Substitutions in a nanobody designed against FliT

The target was the flagellar protein FliT from Natronospira.

Target sequence: MAAVFEQEWLERLPLPRRALLERVAELQTEIAEAAAGGDWVRTSELERQRAGKLHQLYRNLDSLSGEEGEALAEVTRRLIEEDRALVDRVARERDRLGVELGSLRRGQRAVDAYTRHAEG

Starting nanobody, numbered sequentially along the chain: EVQLVESGGGTVQPGGSLRLSCEVSGTDFNDFLLGWDRQAPGKQRELVATIIGDDHTSYADSVKGRFAISRDKDKNTVYLEMNNLKPEDTAVYYCDVLGGPPGFILADYSWGQGTQVTVSS

All structures and binding outcomes here were computed predictions, with no experiment behind them.

The first mutant changed the binder's leucine 33 to tryptophan, and its predicted binding fell short of the reference, meaning the best design so far, at this point the starting nanobody. Leu33, in CDR1, lay against the target's Tyr58, and tryptophan did the same. The larger ring found no new partner, so its bulk may simply have been harder to accommodate.

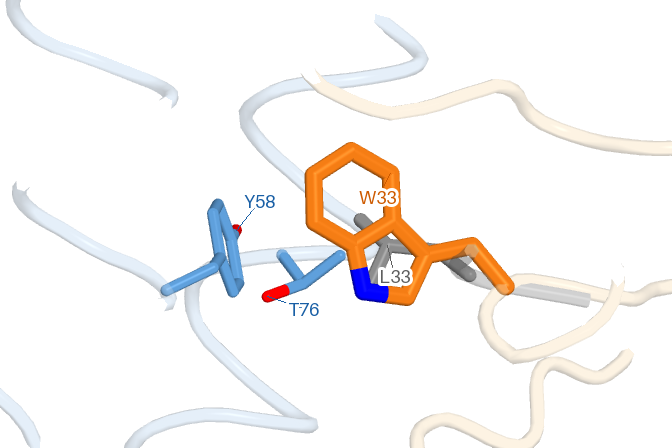
Leucine 33 to tryptophan near the target's Tyr58 and Thr76, with the old side chain gray, the new one orange and target residues blue. The close-ups each come from a single predicted structure, whose polar contacts are dashed; the text goes by what most predictions agree on, which may be fewer bonds.

When serine 58 to glutamine, leucine 98 to arginine and isoleucine 105 to tyrosine went in together, the reference remained by far the better predicted binder. The binder's Ser58, in CDR2, had hydrogen-bonded to the target's Glu74 and Arg77. In CDR3, Leu98 had covered the target's Ile80, while Ile105 met its Glu47 and Val87. The mutant could not be placed reliably. A charge beside Ile80 was one plausible problem among several.

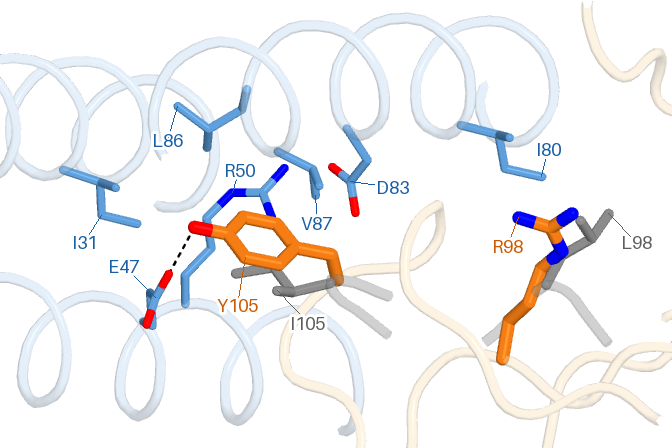
Isoleucine 105 to tyrosine and leucine 98 to arginine, with target residues including Glu47, Ile80 and Val87.

With leucine 33 to isoleucine, serine 58 to valine and tyrosine 59 to isoleucine, modelled binding came out far weaker than for the reference. Again no dependable complex emerged. Valine lacks the hydroxyl that serine could offer the target's Glu74 and Arg77, whereas the binder's Tyr59 had only grazed Arg77. Both sets that replaced the binder's Ser58 fared badly, though neither isolated it.

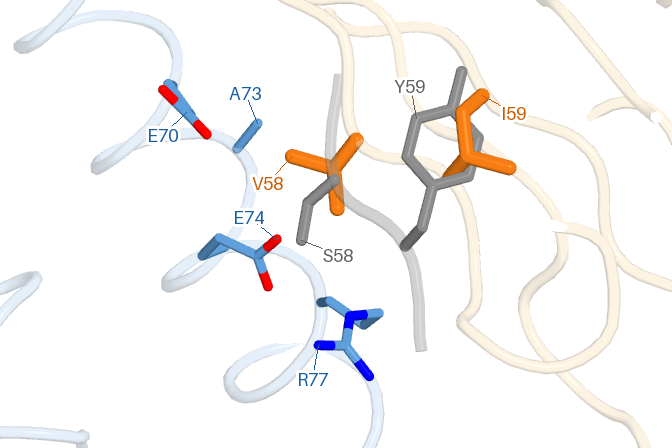
Serine 58 to valine and tyrosine 59 to isoleucine, with the target's Glu70, Ala73, Glu74 and Arg77.

Compared with the reference, the binder carrying leucine 33 to arginine showed a loss of predicted affinity. Arginine still lay against the target's Tyr58, but the nanobody shifted, and its Phe104 picked up the target's Glu47. Taken with the tryptophan result, this suggested that a compact hydrophobic side chain suited position 33 better than a larger one.

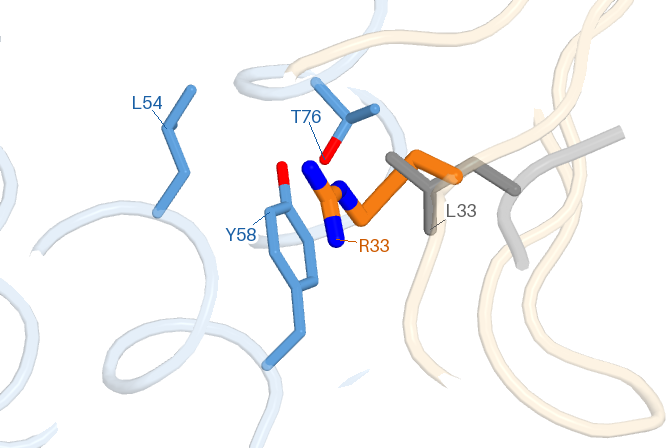
Leucine 33 to arginine, with the target's Leu54, Tyr58 and Thr76.

Under glycine 53 to phenylalanine, leucine 98 to phenylalanine and leucine 106 to isoleucine, computed affinity dropped. The binder's Phe53, in CDR2, turned a glancing contact with the target's Leu61 into a firm one, and Phe98 stayed on the target's Ile80. In CDR3, Ile106 brushed the target's Asp83, where leucine had had no steady partner. These contacts did not explain the loss.

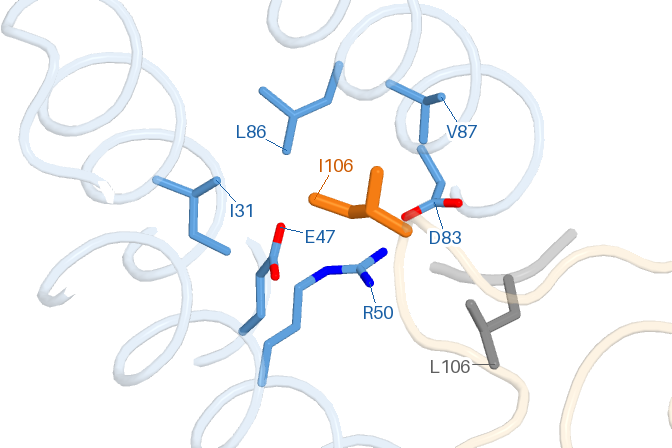
Leucine 106 to isoleucine, with the old binder laid onto the new pose and target residues including Asp83, Leu86 and Val87.

The threonine 50 to alanine mutant bound much less well than the reference in the prediction. The binder's Thr50, in CDR2, rested against the target's Arg77. Alanine kept that contact, but the nanobody settled differently, so threonine's extra methyl and hydroxyl probably helped to seat it.

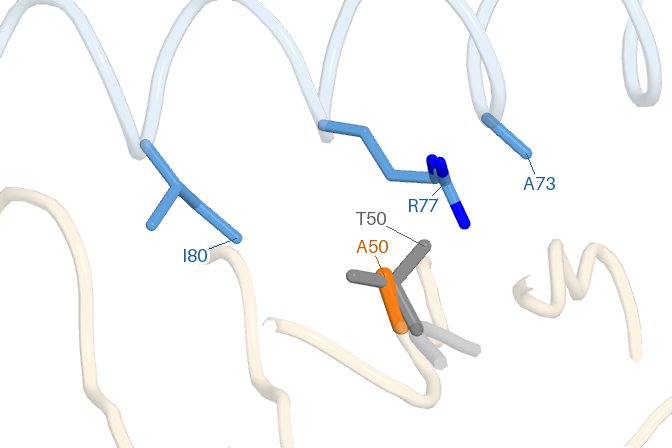
Threonine 50 to alanine, with the target's Ala73, Arg77 and Ile80.

Changing threonine 50 to aspartate left the reference the better predicted binder by a wide margin. A carboxylate might have been expected to pair with the target's Arg77, yet no convincing binding arrangement was found. Together with alanine, this implied that the site depended on threonine's shape and that an opposite charge could not stand in for it.

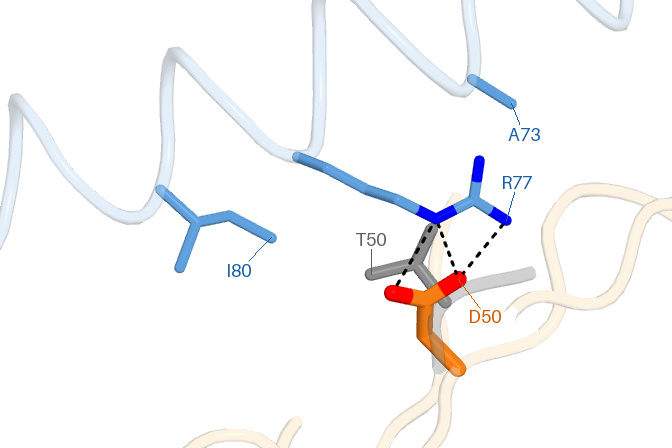
Threonine 50 to aspartate, with the target's Ala73, Arg77 and Ile80.

With leucine 106 to arginine, predicted binding came out about equal to the reference. Leucine had made no lasting contact, and arginine only skimmed the target's Asp83 and Val87. No salt bridge formed with the aspartate, which may be why the charge brought nothing.

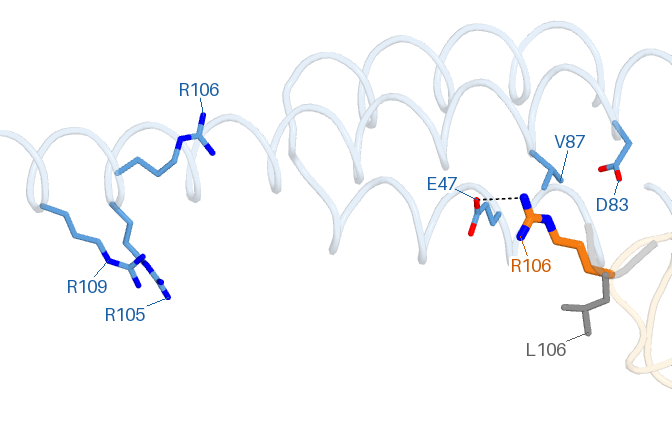
Leucine 106 to arginine, with target residues including Glu47, Asp83 and Val87.

Relative to the reference, the binder carrying glycine 103 to alanine lost predicted affinity. A faint contact between this CDR3 position and the target's Ala51 disappeared, as did a salt bridge elsewhere, between the binder's framework Lys64 and the target's Glu74. Glycine allows backbone angles that alanine resists, so the loop may have needed that freedom.

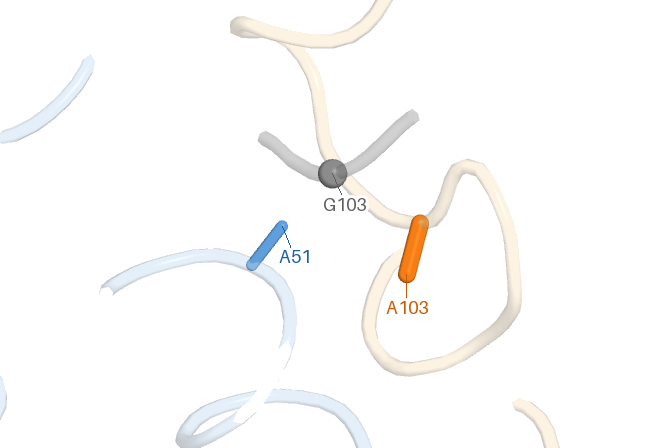
Glycine 103 to alanine, with the target's Ala51.

Under aspartate 108 to glutamate, computed affinity hardly moved. The binder's Asp108, in CDR3, had no steady partner, and the longer glutamate reached the target's His117 to form a hydrogen bond. Such a bond, if exposed, may gain little over bonding to water, and the starting design remained the reference.

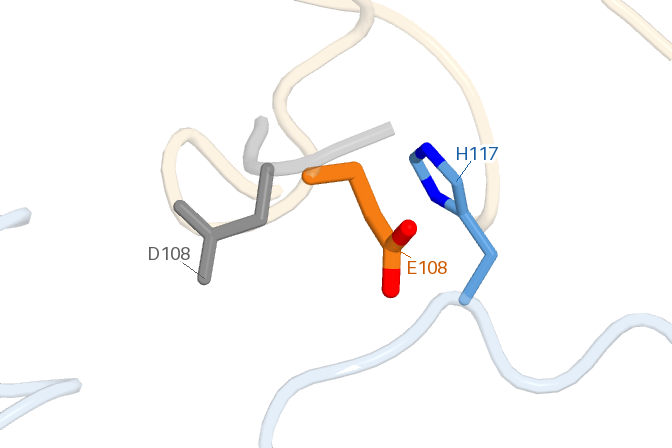
Aspartate 108 to glutamate beside the target's His117, with the old binder laid onto the new pose.

The leucine 106 to phenylalanine mutant outperformed the reference in predicted binding. Where leucine had found no stable contact, the ring nestled among the target's Leu54, Tyr58, Leu79, Ile80 and Asp83. A broad, rigid aromatic side chain apparently filled this largely hydrophobic patch between helices in a way that leucine, isoleucine and arginine had not. This mutant became the reference, so Phe106 was carried forward.

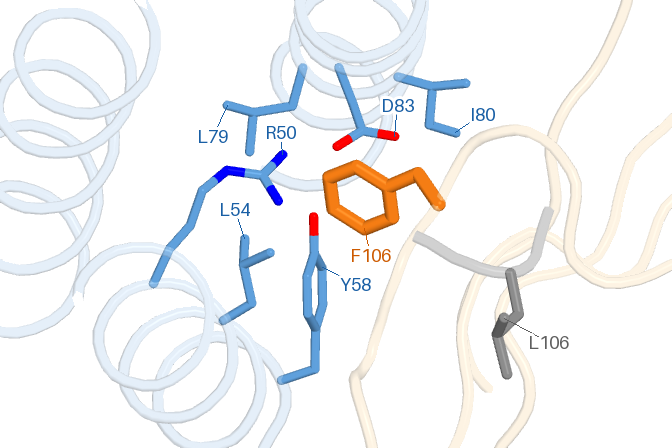
Leucine 106 to phenylalanine, with the old binder laid onto the new pose and target residues including Leu54, Tyr58, Leu79, Ile80 and Asp83.

Once isoleucine 52 to methionine, phenylalanine 104 to valine and tyrosine 109 to aspartate were introduced, the new reference was much the better predicted binder. In it, Ile52 of CDR2 sat among the target's Tyr58, Leu61, Leu72, Ala73 and Thr76, and Phe104 of CDR3 covered the target's Leu54, His55 and Tyr58. The binder's Tyr109 had no steady partner. The mutant had no trustworthy placement, perhaps because two hydrophobic anchors had been reshaped at once.

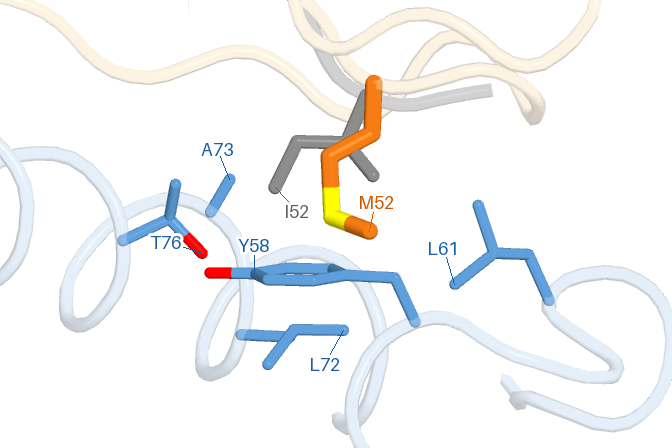
Isoleucine 52 to methionine, with the mutant laid onto the earlier design's pose and the target's Tyr58, Leu61, Leu72, Ala73 and Thr76.

With histidine 56 to valine, modelled binding came out far weaker than for the reference. The binder's His56, in CDR2, lay over the target's Gly69, and valine touched both Gly69 and Ala73. However, the target's Arg77 lost its contact with the binder's Thr50 and its hydrogen bond to the backbone of the binder's Tyr59. A flat ring may lie better than a branched side chain on the helix surface that glycine leaves open.

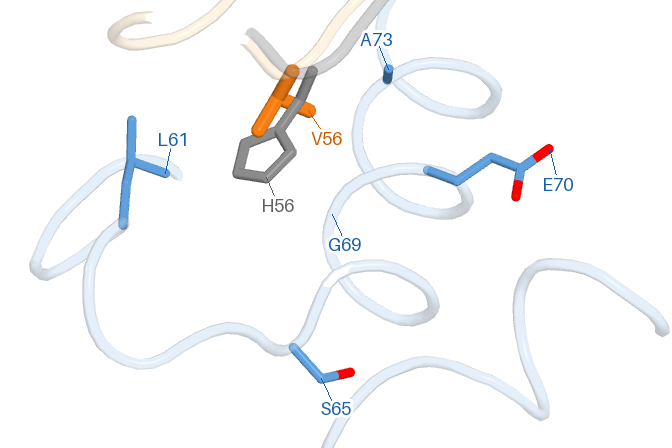
Histidine 56 to valine, with target residues including Gly69, Glu70 and Ala73.

Against the reference, the binder carrying leucine 33 to isoleucine, isoleucine 52 to tyrosine and phenylalanine 106 to leucine showed a large loss of predicted affinity. Its position on FliT was uncertain. All three original residues had touched the target's Tyr58. Restoring Leu106 undid the earlier gain, but the starting design had docked with that leucine, so the other substitutions probably contributed, perhaps through crowding by tyrosine.

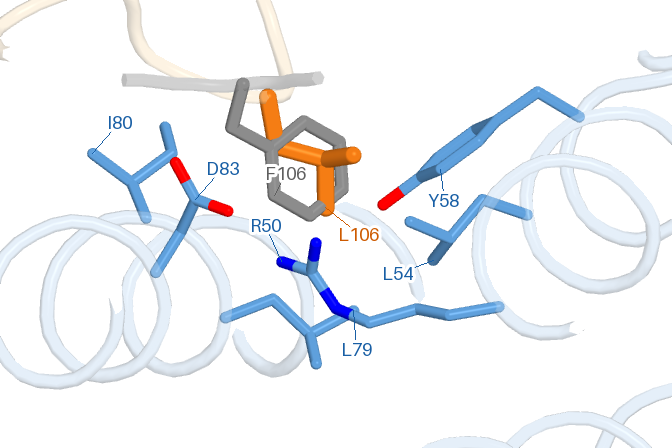
Phenylalanine 106 to leucine, with target residues including Leu54, Tyr58, Leu79 and Ile80.

Under tyrosine 59 to phenylalanine, aspartate 96 to glutamate and isoleucine 105 to leucine, computed affinity declined. The backbone hydrogen bond from binder position 59 to the target's Arg77 gave way to a slight touch. In CDR3, Glu96 preserved the salt bridge to the target's Arg84, and Leu105 leaned on the target's Leu86, where isoleucine had grazed Arg50. The lost hydrogen bond was a possible cause, though no substitution was isolated.

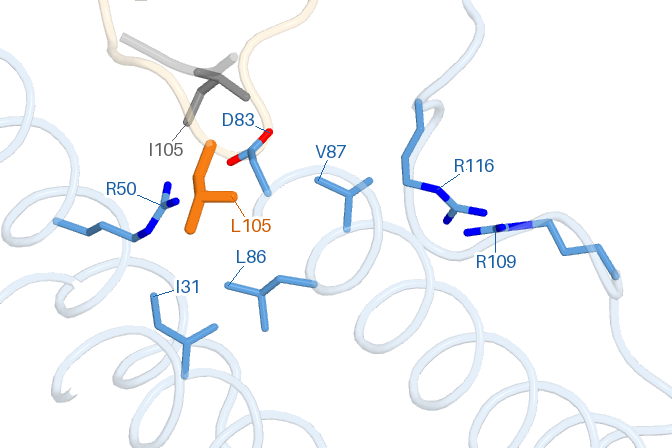
Isoleucine 105 to leucine, with target residues including Arg50, Leu86 and Val87.

The mutant combining histidine 56 to phenylalanine, phenylalanine 106 to methionine and tyrosine 109 to glutamine roughly matched the reference in predicted binding. The binder's Met106 left the hydrophobic patch and merely brushed the target's Asp83, while Phe56 kept the target's Gly69 and added Leu64. Binder position 109 still had no steady partner. A gain at 56 may have offset a loss at 106, but the reference stayed as it was.

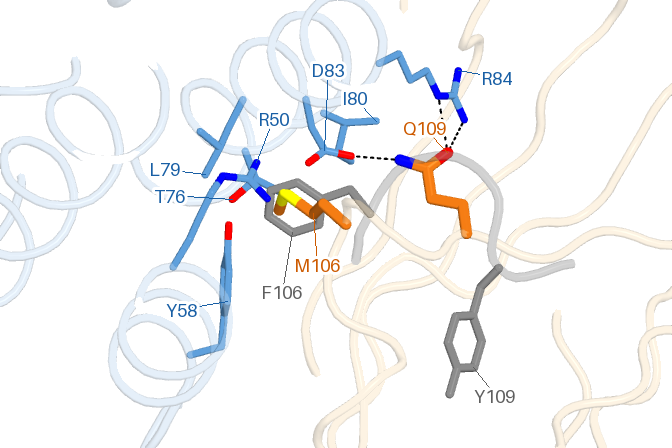
Phenylalanine 106 to methionine and tyrosine 109 to glutamine, with target residues including Tyr58, Leu79, Ile80 and Asp83.

When aspartate 54 to lysine, histidine 56 to phenylalanine and leucine 98 to phenylalanine were made together, the reference was overtaken as a predicted binder. Phe56 again spanned the target's Leu64 and Gly69, this time with Phe106 in place. Phe98 stayed on the target's Ile80, and CDR2 position 54 had no steady contact before or after. The nanobody shifted, drawing its Ile52 away from the target's Tyr58, Leu61 and Thr76. Phe56 was an appealing explanation for the gain, but it was never tested alone, and all three substitutions were kept.

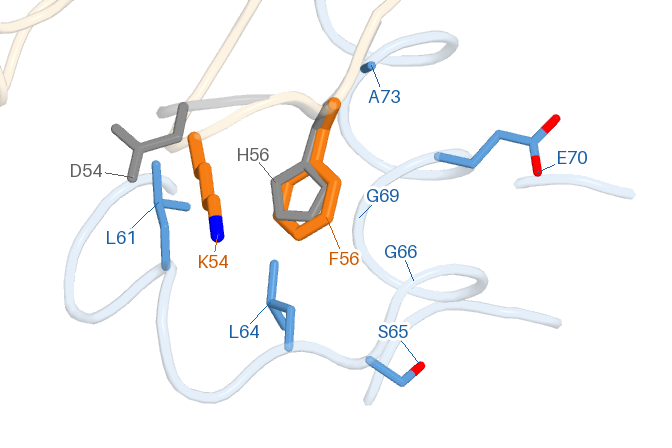
Histidine 56 to phenylalanine and aspartate 54 to lysine, with target residues including Leu61, Leu64 and Gly69.

That mutant was the best design overall, differing from the start by Lys54, Phe56, Phe98 and Phe106. It was predicted to bind better than the starting nanobody, with moderate confidence in the modelled interface.

Final sequence: EVQLVESGGGTVQPGGSLRLSCEVSGTDFNDFLLGWDRQAPGKQRELVATIIGKDFTSYADSVKGRFAISRDKDKNTVYLEMNNLKPEDTAVYYCDVFGGPPGFIFADYSWGQGTQVTVSS

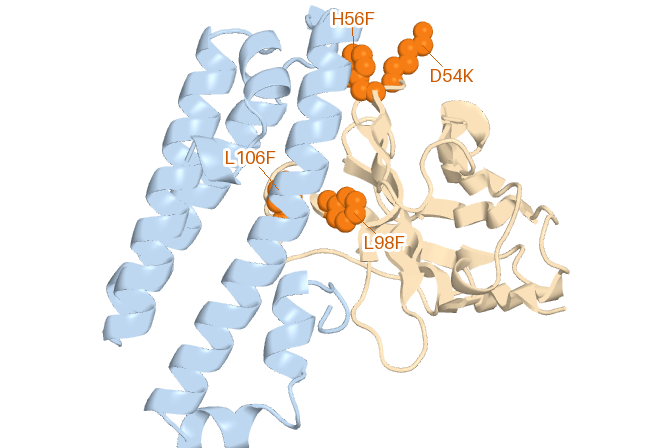
The whole final complex, with the target pale blue, the binder pale orange and the side chains that differ from the start as orange spheres.

The predictions favored a binder that covered FliT's hydrophobic helix surfaces with well-fitted side chains. The clearest preference was for phenylalanine at binder position 106, against the target's Leu54, Tyr58, Leu79 and Ile80. Around it, the binder's Leu33 and Phe104 met the target's Tyr58, Ile52 met Leu72 and Ala73, and framework Leu47 and a leucine or phenylalanine at 98 covered Ile80. Binder position 56 appeared to want a flat ring over the target's Gly69.

On the polar side, the favored designs kept the binder's small Ser58 hydrogen-bonded to the target's Glu74 and Arg77, the backbone of Tyr59 bonded to Arg77, and the acidic Asp37 and Asp96 paired with the target's Arg84. The predictions argued against tryptophan or arginine at binder position 33, alanine or aspartate in place of Thr50, valine at 56 and alanine in place of Gly103. Extra contacts offered little in the models when they were peripheral, and did not make up for loosening the hold on the target's Arg77.